Researcher: How does a nanobody grip a surface rich in glutamates, with arginines and hydrophobic side chains mixed in? The site is on the bacterial UPF0102 protein CSB33_01035.

Target sequence: MTALSRDFGRRCEERAAAWLAEQGYEILERNYVTPLGEIDLIARDRDVTVFIEVKARRDTRFGHPKQAVNRRKQEKLRRAGLFYLKSVQKTGCRMRFDVVAMIVPETGAPQMELIRNAF

Starting nanobody: QVQLVESGGGLVQVGGSLRLSCVVSGSIRSLGLMGWYRQAPGKRREMVADIQRSGSTNYAGSVKGRFTISRDNAKKTSYLQMNNVKPEDTGVYYCRLLTYGDYWGQGTQVTVSS

The two are predicted to dock like this:
């Protein structure tokens, strides 16, 4: 990964966090590191703890691609999410996995989509 | 309504230190991610640091090792300790809060002089 690619991803995660906050989420953690993997964003949506994967791309010319999270990544995120809940002593709380899909054009505002309960 | 009020800005000599504070007031359910941003004249506002509910932190490369962000949830306050300041650190510093909305303070001026 180049320094520019990491900077792009970080800026996209920041944009996603701000956008989710306006959607009524409380943003709790960004780039939360666990022994089992990194979680892009952790938020609260009412009484639900939400673990969020941000999938950002610079542009697409050929329609609307799916932003699915593969099964191996899903398993890692579930494990990392449970690790988080244990670390904050909230293992009995409801949890959910969302995806923010983002297309960032060369100019103009990013196109944002929230996929709730993505897996 | 939620208000963020920065304080502690001012004039500081190169190599010196300054501590900025941001107090959150108003009716909020809870505190989320808190951050500090800055804007130099003619430049875009840039992230300086943020601090998560857990206490974990992120820093811009240009301030890493010199600045420290912290928070006191009981006082609804975030702090930015600025050490070994450089002329490039001159700008207006804004605090930010991401909790059921994206909230910004009005800013506090920091001017680094030789």
């Amino acid at each position: 990964m180049t320094a520019l690619s990491r900077d792009f991803g970080r800026r996209c995660e920041e944009r996603a966090a701000a956008w989710l906050a306006e959607q009524g989420y409380e943003i709790l953690e960004r780039n939360y590191v666990t022994p089992l993997g990194e979680i892009d964003l952790i938020a609260r949506d009412r009484d639900v703890t939400v673990f969020i994967e941000v999938k950002a791309r610079r542009d697409t010319r050929f329609g609307h691609p799916k932003q699915a999270v593969n099964r191996r990544k899903q398993e890692k995120l579930r494990r990392a999410g449970l690790f988080y809940l244990k670390s904050v002593q909230k293992t009995g709380c409801r949890m959910r996995f969302d995806v923010v899909a983002m297309i960032v054009p060369e100019t103009g505002a990013p196109q944002m989509e929230l996929i709730r309960n993505a897996f | 309504q939620v208000q963020l009020v920065e304080s502690g800005g001012g004039l500081v000599q190169v190599g010196g230190s300054l501590r900025l504070s941001c107090v959150v007031s108003g009716s909020i359910r809870s505190l989320g991610l808190m951050g500090w941003y800055r804007q130099a004249p003619g430049k875009r506002r840039e992230m300086v640091a943020d601090i998560q509910r857990s206490g974990s932190t992120n820093y811009a490369g240009s301030v890493k090792g010199r600045f420290t962000i912290s928070r006191d949830n009981a006082k609804k306050t975030s702090y930015l300790q600025m050490n070994n300041v450089k002329p490039e650190d001159t700008g207006v510093y804004y605090c930010r809060l991401l909790t059921y909305g994206d909230y910004w303070g009005q800013g506090t001026q920091v001017t680094v002089s030789s």

Modeller: It has to bury the greasy parts while giving polar groups partners in place of water. Here the CDR loops meet a helix and an exposed strand edge. All the structures and binding effects come from prediction, not laboratory measurement. Numbering is sequential along each chain, not by an antibody scheme.

Researcher: With the starting design as the baseline, does S30D in CDR1 make a better or a worse binder?

Modeller: A worse one, by prediction. S30 hydrogen-bonds to target E26, whereas the variant has no reliable pose. Aspartate probably repels the carboxylate that serine's hydroxyl suits.

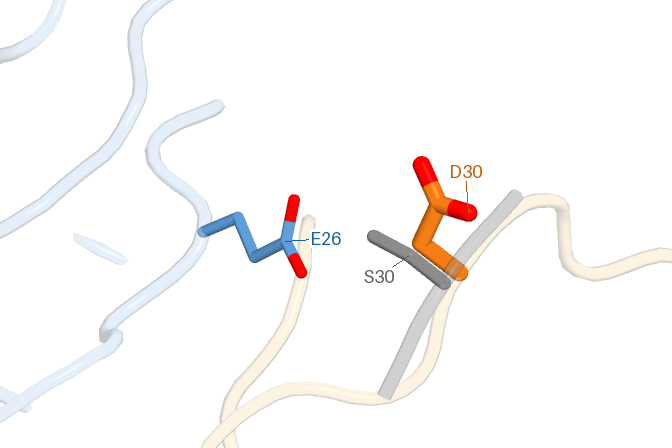
S30D beside target E26, with the old side chain gray, the new one orange and the target blue. These views use one predicted model apiece and draw its polar contacts as dashes; a bond that most other predictions lack is treated as absent in the text.

Researcher: Would binding suffer with Y59D in CDR2?

Modeller: Yes, it is predicted to suffer. Neither residue keeps steady contact with the target, yet binder Y37 loses its packing on target E14 and binder R96 its salt bridge there. The contacts don't explain this distant effect.

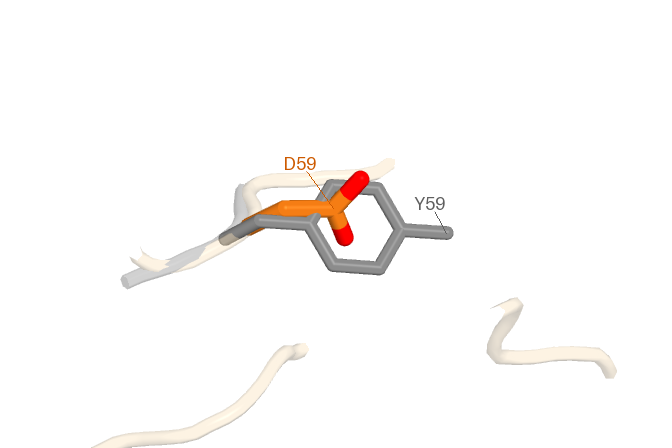
Y59D, with no target residue near enough to draw.

Researcher: I need something at least as good as the baseline. Does L31H in CDR1 qualify?

Modeller: No, it is predicted to fall far short. L31 only grazes target E26, and histidine leaves the placement uncertain. So small a contact hardly accounts for the loss.

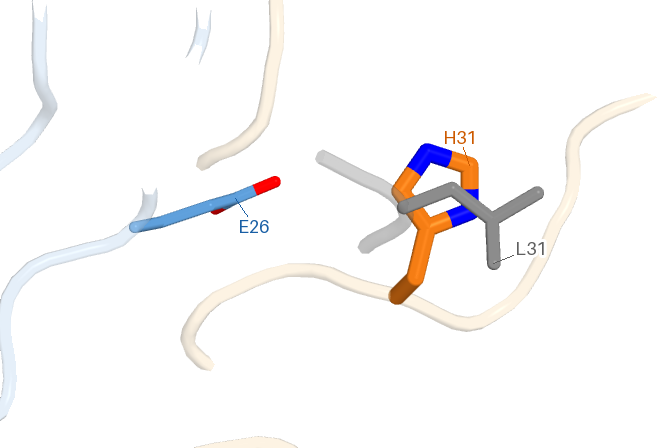
L31H near target E26.

Researcher: Does N58T in CDR2 with D102T in CDR3 hurt binding?

Modeller: Yes, badly, in the model. N58 brushes target R30, while D102 packs on target E22 and bonds to it through its backbone. Threonine removes a like-charge pairing there, but the variant has no dependable pose, and either substitution could be responsible.

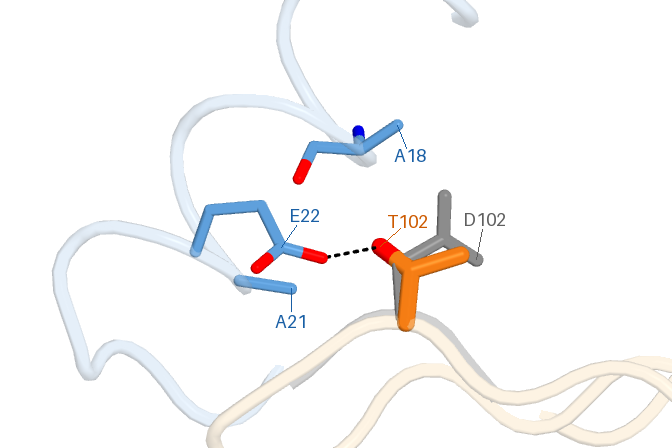
D102T with target A18, A21 and E22.

Researcher: True or false: with N58D alone, it binds less well than the baseline.

Modeller: True, as predicted. A glancing contact with target R30 becomes a salt bridge, but binder Y37 stops packing on target E14, and binder Y100 on target G24. The new charge pair apparently fails to cover those losses.

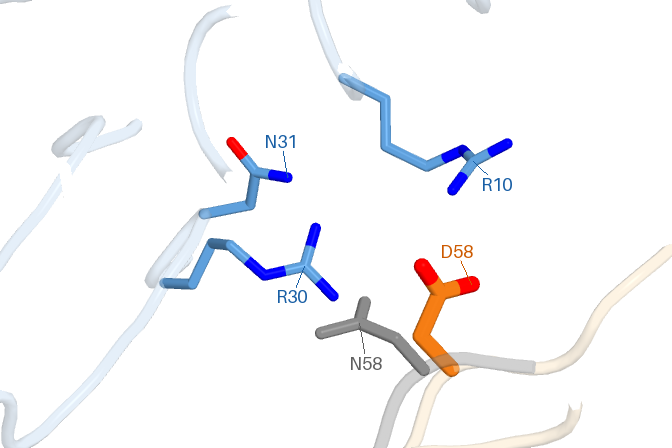
N58D with target R10, R30 and N31.

Researcher: Does L31I with Q52Y in CDR2 strengthen the hold?

Modeller: No, predicted binding gets much weaker. In the baseline, L31 skims target E26, and Q52 packs on target E29 and R30 and hydrogen-bonds to R30's backbone. The variant cannot be placed with confidence. Tyrosine may crowd the strand, though the substitutions aren't separated.

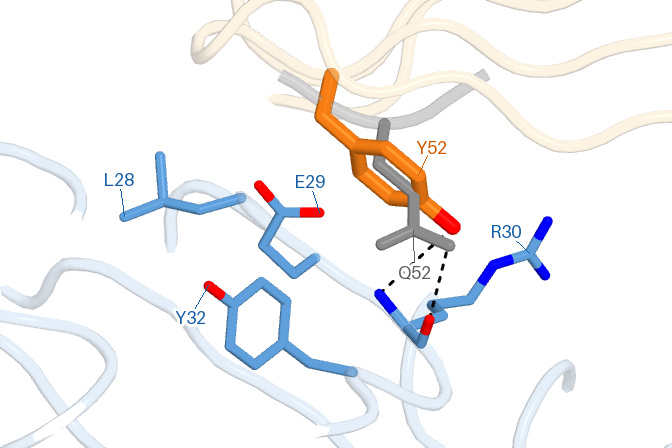
Q52Y with target L28, E29, R30 and Y32.

Researcher: Is the binder better or worse with L31R and, in CDR3, L98Y?

Modeller: Far worse, the model says. L31 is peripheral, but L98 nestles against target A17, A21 and I27 and pairs backbones with I27. No trustworthy pose remains. That hydrophobic patch may be too snug for tyrosine, but the arginine could also matter.

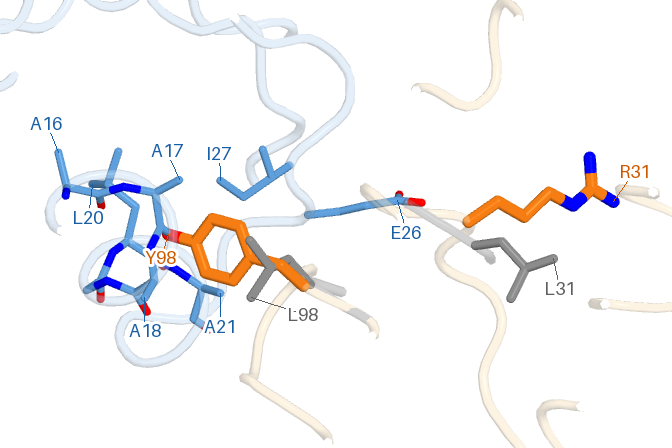
L98Y and L31R laid onto the baseline pose, with target A16 through A21, E26 and I27.

Researcher: Would Q52D with S54R, both in CDR2, cost any binding?

Modeller: Yes, a great deal is the prediction. Q52 lies against target E29 and R30, and S54 bonds to E29 through both backbone and side chain. The new charges look complementary to R30 and E29, yet no clear pose emerges. Perhaps the original geometry matters more.

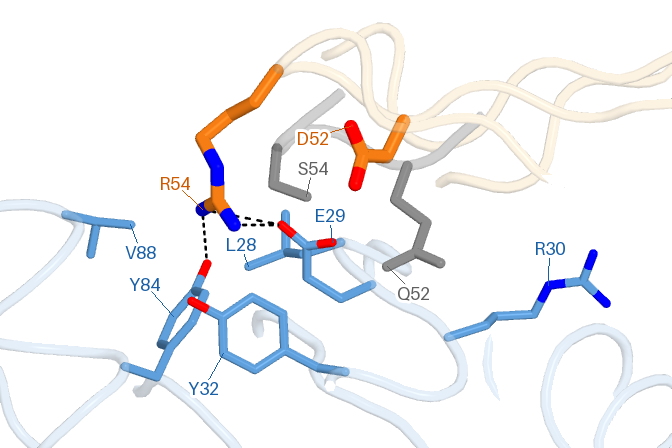
S54R and Q52D with target L28, E29, R30, Y32, Y84 and V88.

Researcher: Does S30L at least match the baseline?

Modeller: No, it is predicted to land well below. Leucine cannot supply serine's hydrogen bond to target E26, and the pose becomes uncertain. Together with S30D, this suggests the position wants a small, neutral donor.

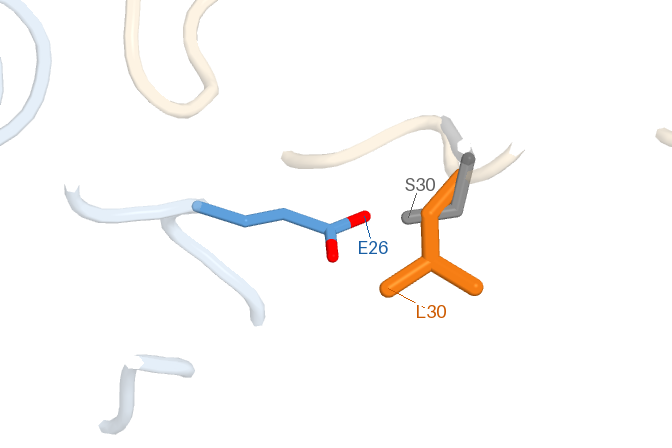
S30L laid onto the baseline pose, beside target E26.

Researcher: Does Q52Y with G101N in CDR3 hurt?

Modeller: Yes, computed binding drops sharply. The baseline has Q52 on target E29 and R30, and G101 pairing backbones with target A21, while the variant finds no convincing placement. Both Q52Y variants fare badly, which casts suspicion on tyrosine without isolating it.

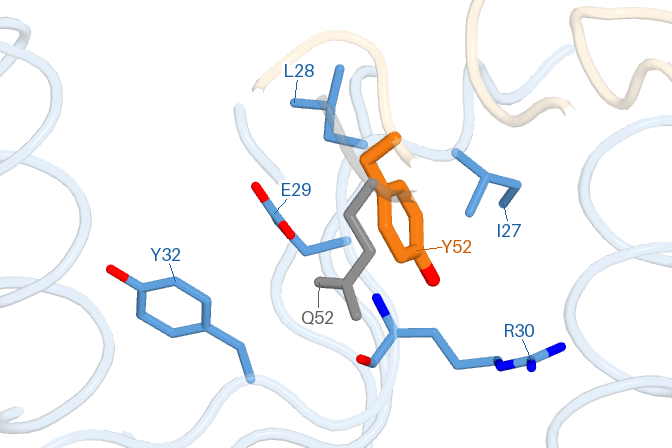
Q52Y with target I27, L28, E29, R30 and Y32.

Researcher: True or false: G32R in CDR1 leaves it binding less well.

Modeller: True, and by a wide predicted margin. G32's backbone bonds to target E26, and with arginine the pose is unresolved. Despite the attractive charge, there may be no room for a long side chain.

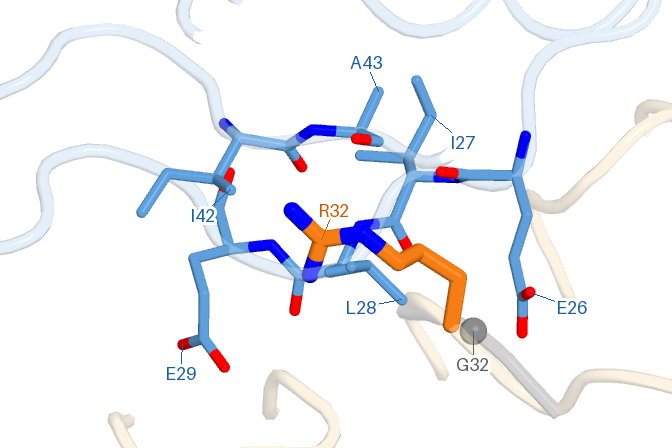
G32R laid onto the baseline pose, with target E26 through E29, I42 and A43.

Researcher: Does L31I with N58F tighten the grip?

Modeller: Yes, predicted binding strengthens, and this becomes the baseline. I31 grazes target E26 as leucine did, F58 brushes target N31 as well as R30, and binder T99 now packs on E26. Aromatic rings can lie favorably against arginine, but these contacts are light and neither substitution earns the credit alone.

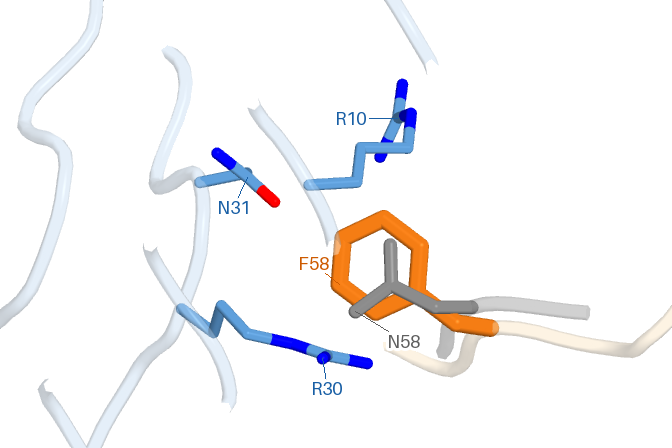
N58F with target R10, R30 and N31.

Researcher: On that baseline, is L33Q in CDR1 better or worse?

Modeller: Much worse, by prediction. L33 pairs backbones with target I27 and packs on I27 and R30. Glutamine gives no firm pose, plausibly because it puts a polar amide into hydrophobic packing.

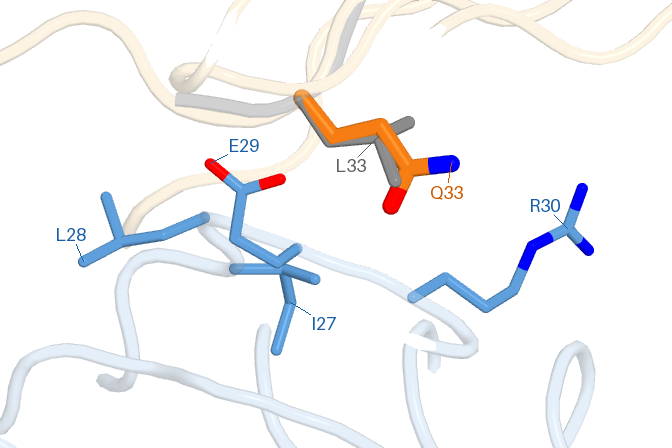
L33Q laid onto the baseline pose, with target I27 through R30.

Researcher: Would binding suffer with R53V in CDR2?

Modeller: No, it is predicted to improve, so V53 joins the baseline. R53 forms a salt bridge with target E26 but sits near positive R44 on the target. Valine drops both, keeps the packing and backbone pairing with target L28, and adds a backbone bond to E29. Binder I31 gains a backbone bond to E26, while Y100 loses its hydrogen bond there. Relieved repulsion and valine's liking for extended backbones may outweigh the salt bridge.

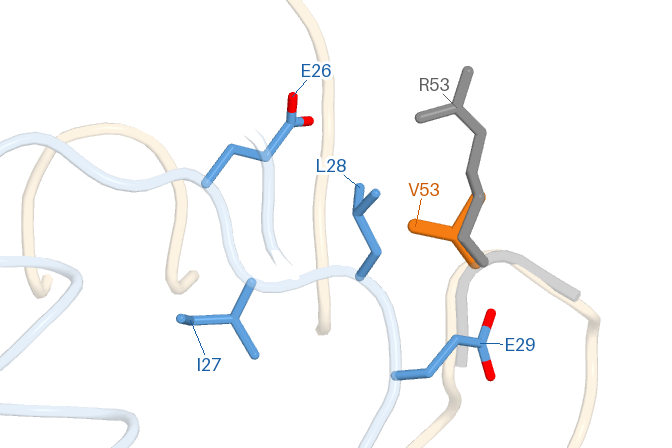
R53V with target E26, I27, L28 and E29.

Researcher: Does T99S in CDR3 clear the new bar?

Modeller: Yes, it surpasses it in the predictions and is carried forward. T99 only packs on target E26, whereas serine also hydrogen-bonds to it, although binder Y100 loses its packing on target G24. Shedding the methyl may let the hydroxyl turn toward the carboxylate.

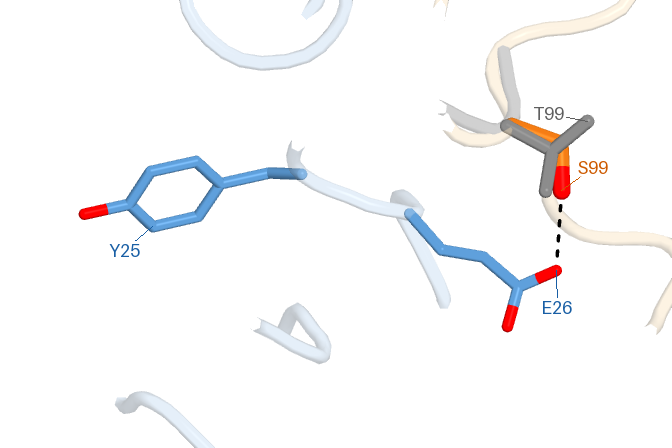
T99S with target Y25 and E26.

Researcher: Does F58K hurt binding?

Modeller: No, predicted binding is essentially unchanged, and F58 stays. Both residues pack on target R30. Lysine adds a hydrogen bond to its backbone, while binder Y100 loses packing on target Y25, so the changes may cancel.

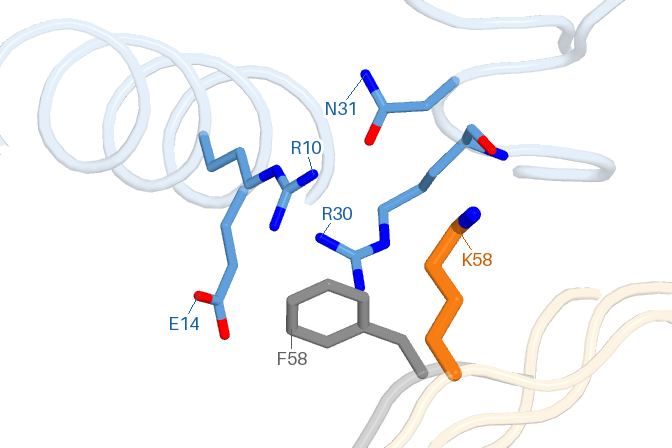
F58K with target R10, E14, R30 and N31.

Researcher: True or false: D50A with F58Q, both in CDR2, binds less well than the baseline.

Modeller: True, far less well by prediction. D50 forms a salt bridge with target R30 and F58 packs on it, whereas the variant lacks a credible pose. Losing the bridge is a plausible cause, but both partners of R30 change at once.

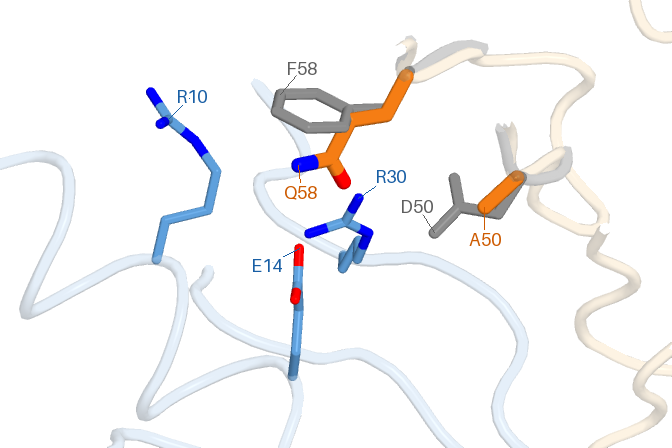
F58Q and D50A laid onto the baseline pose, with target R10, E14 and R30.

Researcher: Which design is best overall?

Modeller: The one carrying L31I, R53V, N58F and T99S. It is predicted to bind far better than the start, with a confidently modelled interface.

Final sequence: QVQLVESGGGLVQVGGSLRLSCVVSGSIRSIGLMGWYRQAPGKRREMVADIQVSGSTFYAGSVKGRFTISRDNAKKTSYLQMNNVKPEDTGVYYCRLLSYGDYWGQGTQVTVSS

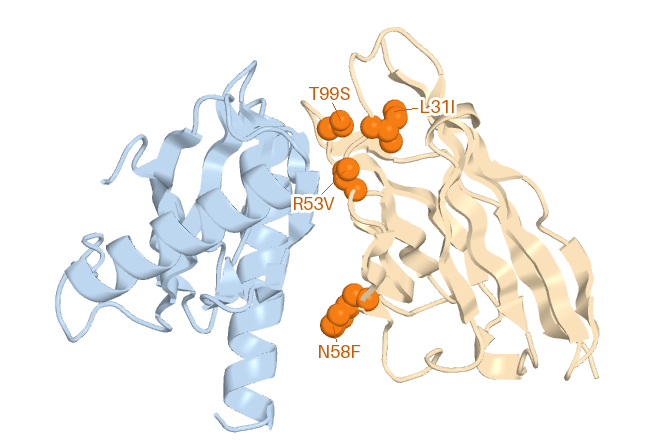
The final complex, with the target pale blue, the binder pale orange and side chains that differ from the start as orange spheres.

Researcher: What does this target want from a binder?

Modeller: The predictions favor backbone pairing, with binder L33 and L98 on target I27, V53 on L28, Y100 on Y25 and G101 on A21. They favor aliphatic side chains at binder 33, 53 and 98, and glycine at 32. Small hydroxyls suit the glutamates, with S30 and S99 serving target E26, and S54 serving E29. Target R30 takes a salt bridge from D50 and packing from position 58, where phenylalanine and lysine do comparably. Q52 and Y59 are safest kept.

The predictions argue against acid or grease at binder 30, histidine at 31, bulk at 32 and a polar amide at 33. They also discourage choosing by charge alone, since modelled binding falls when N58D adds a salt bridge and rises when R53V removes one.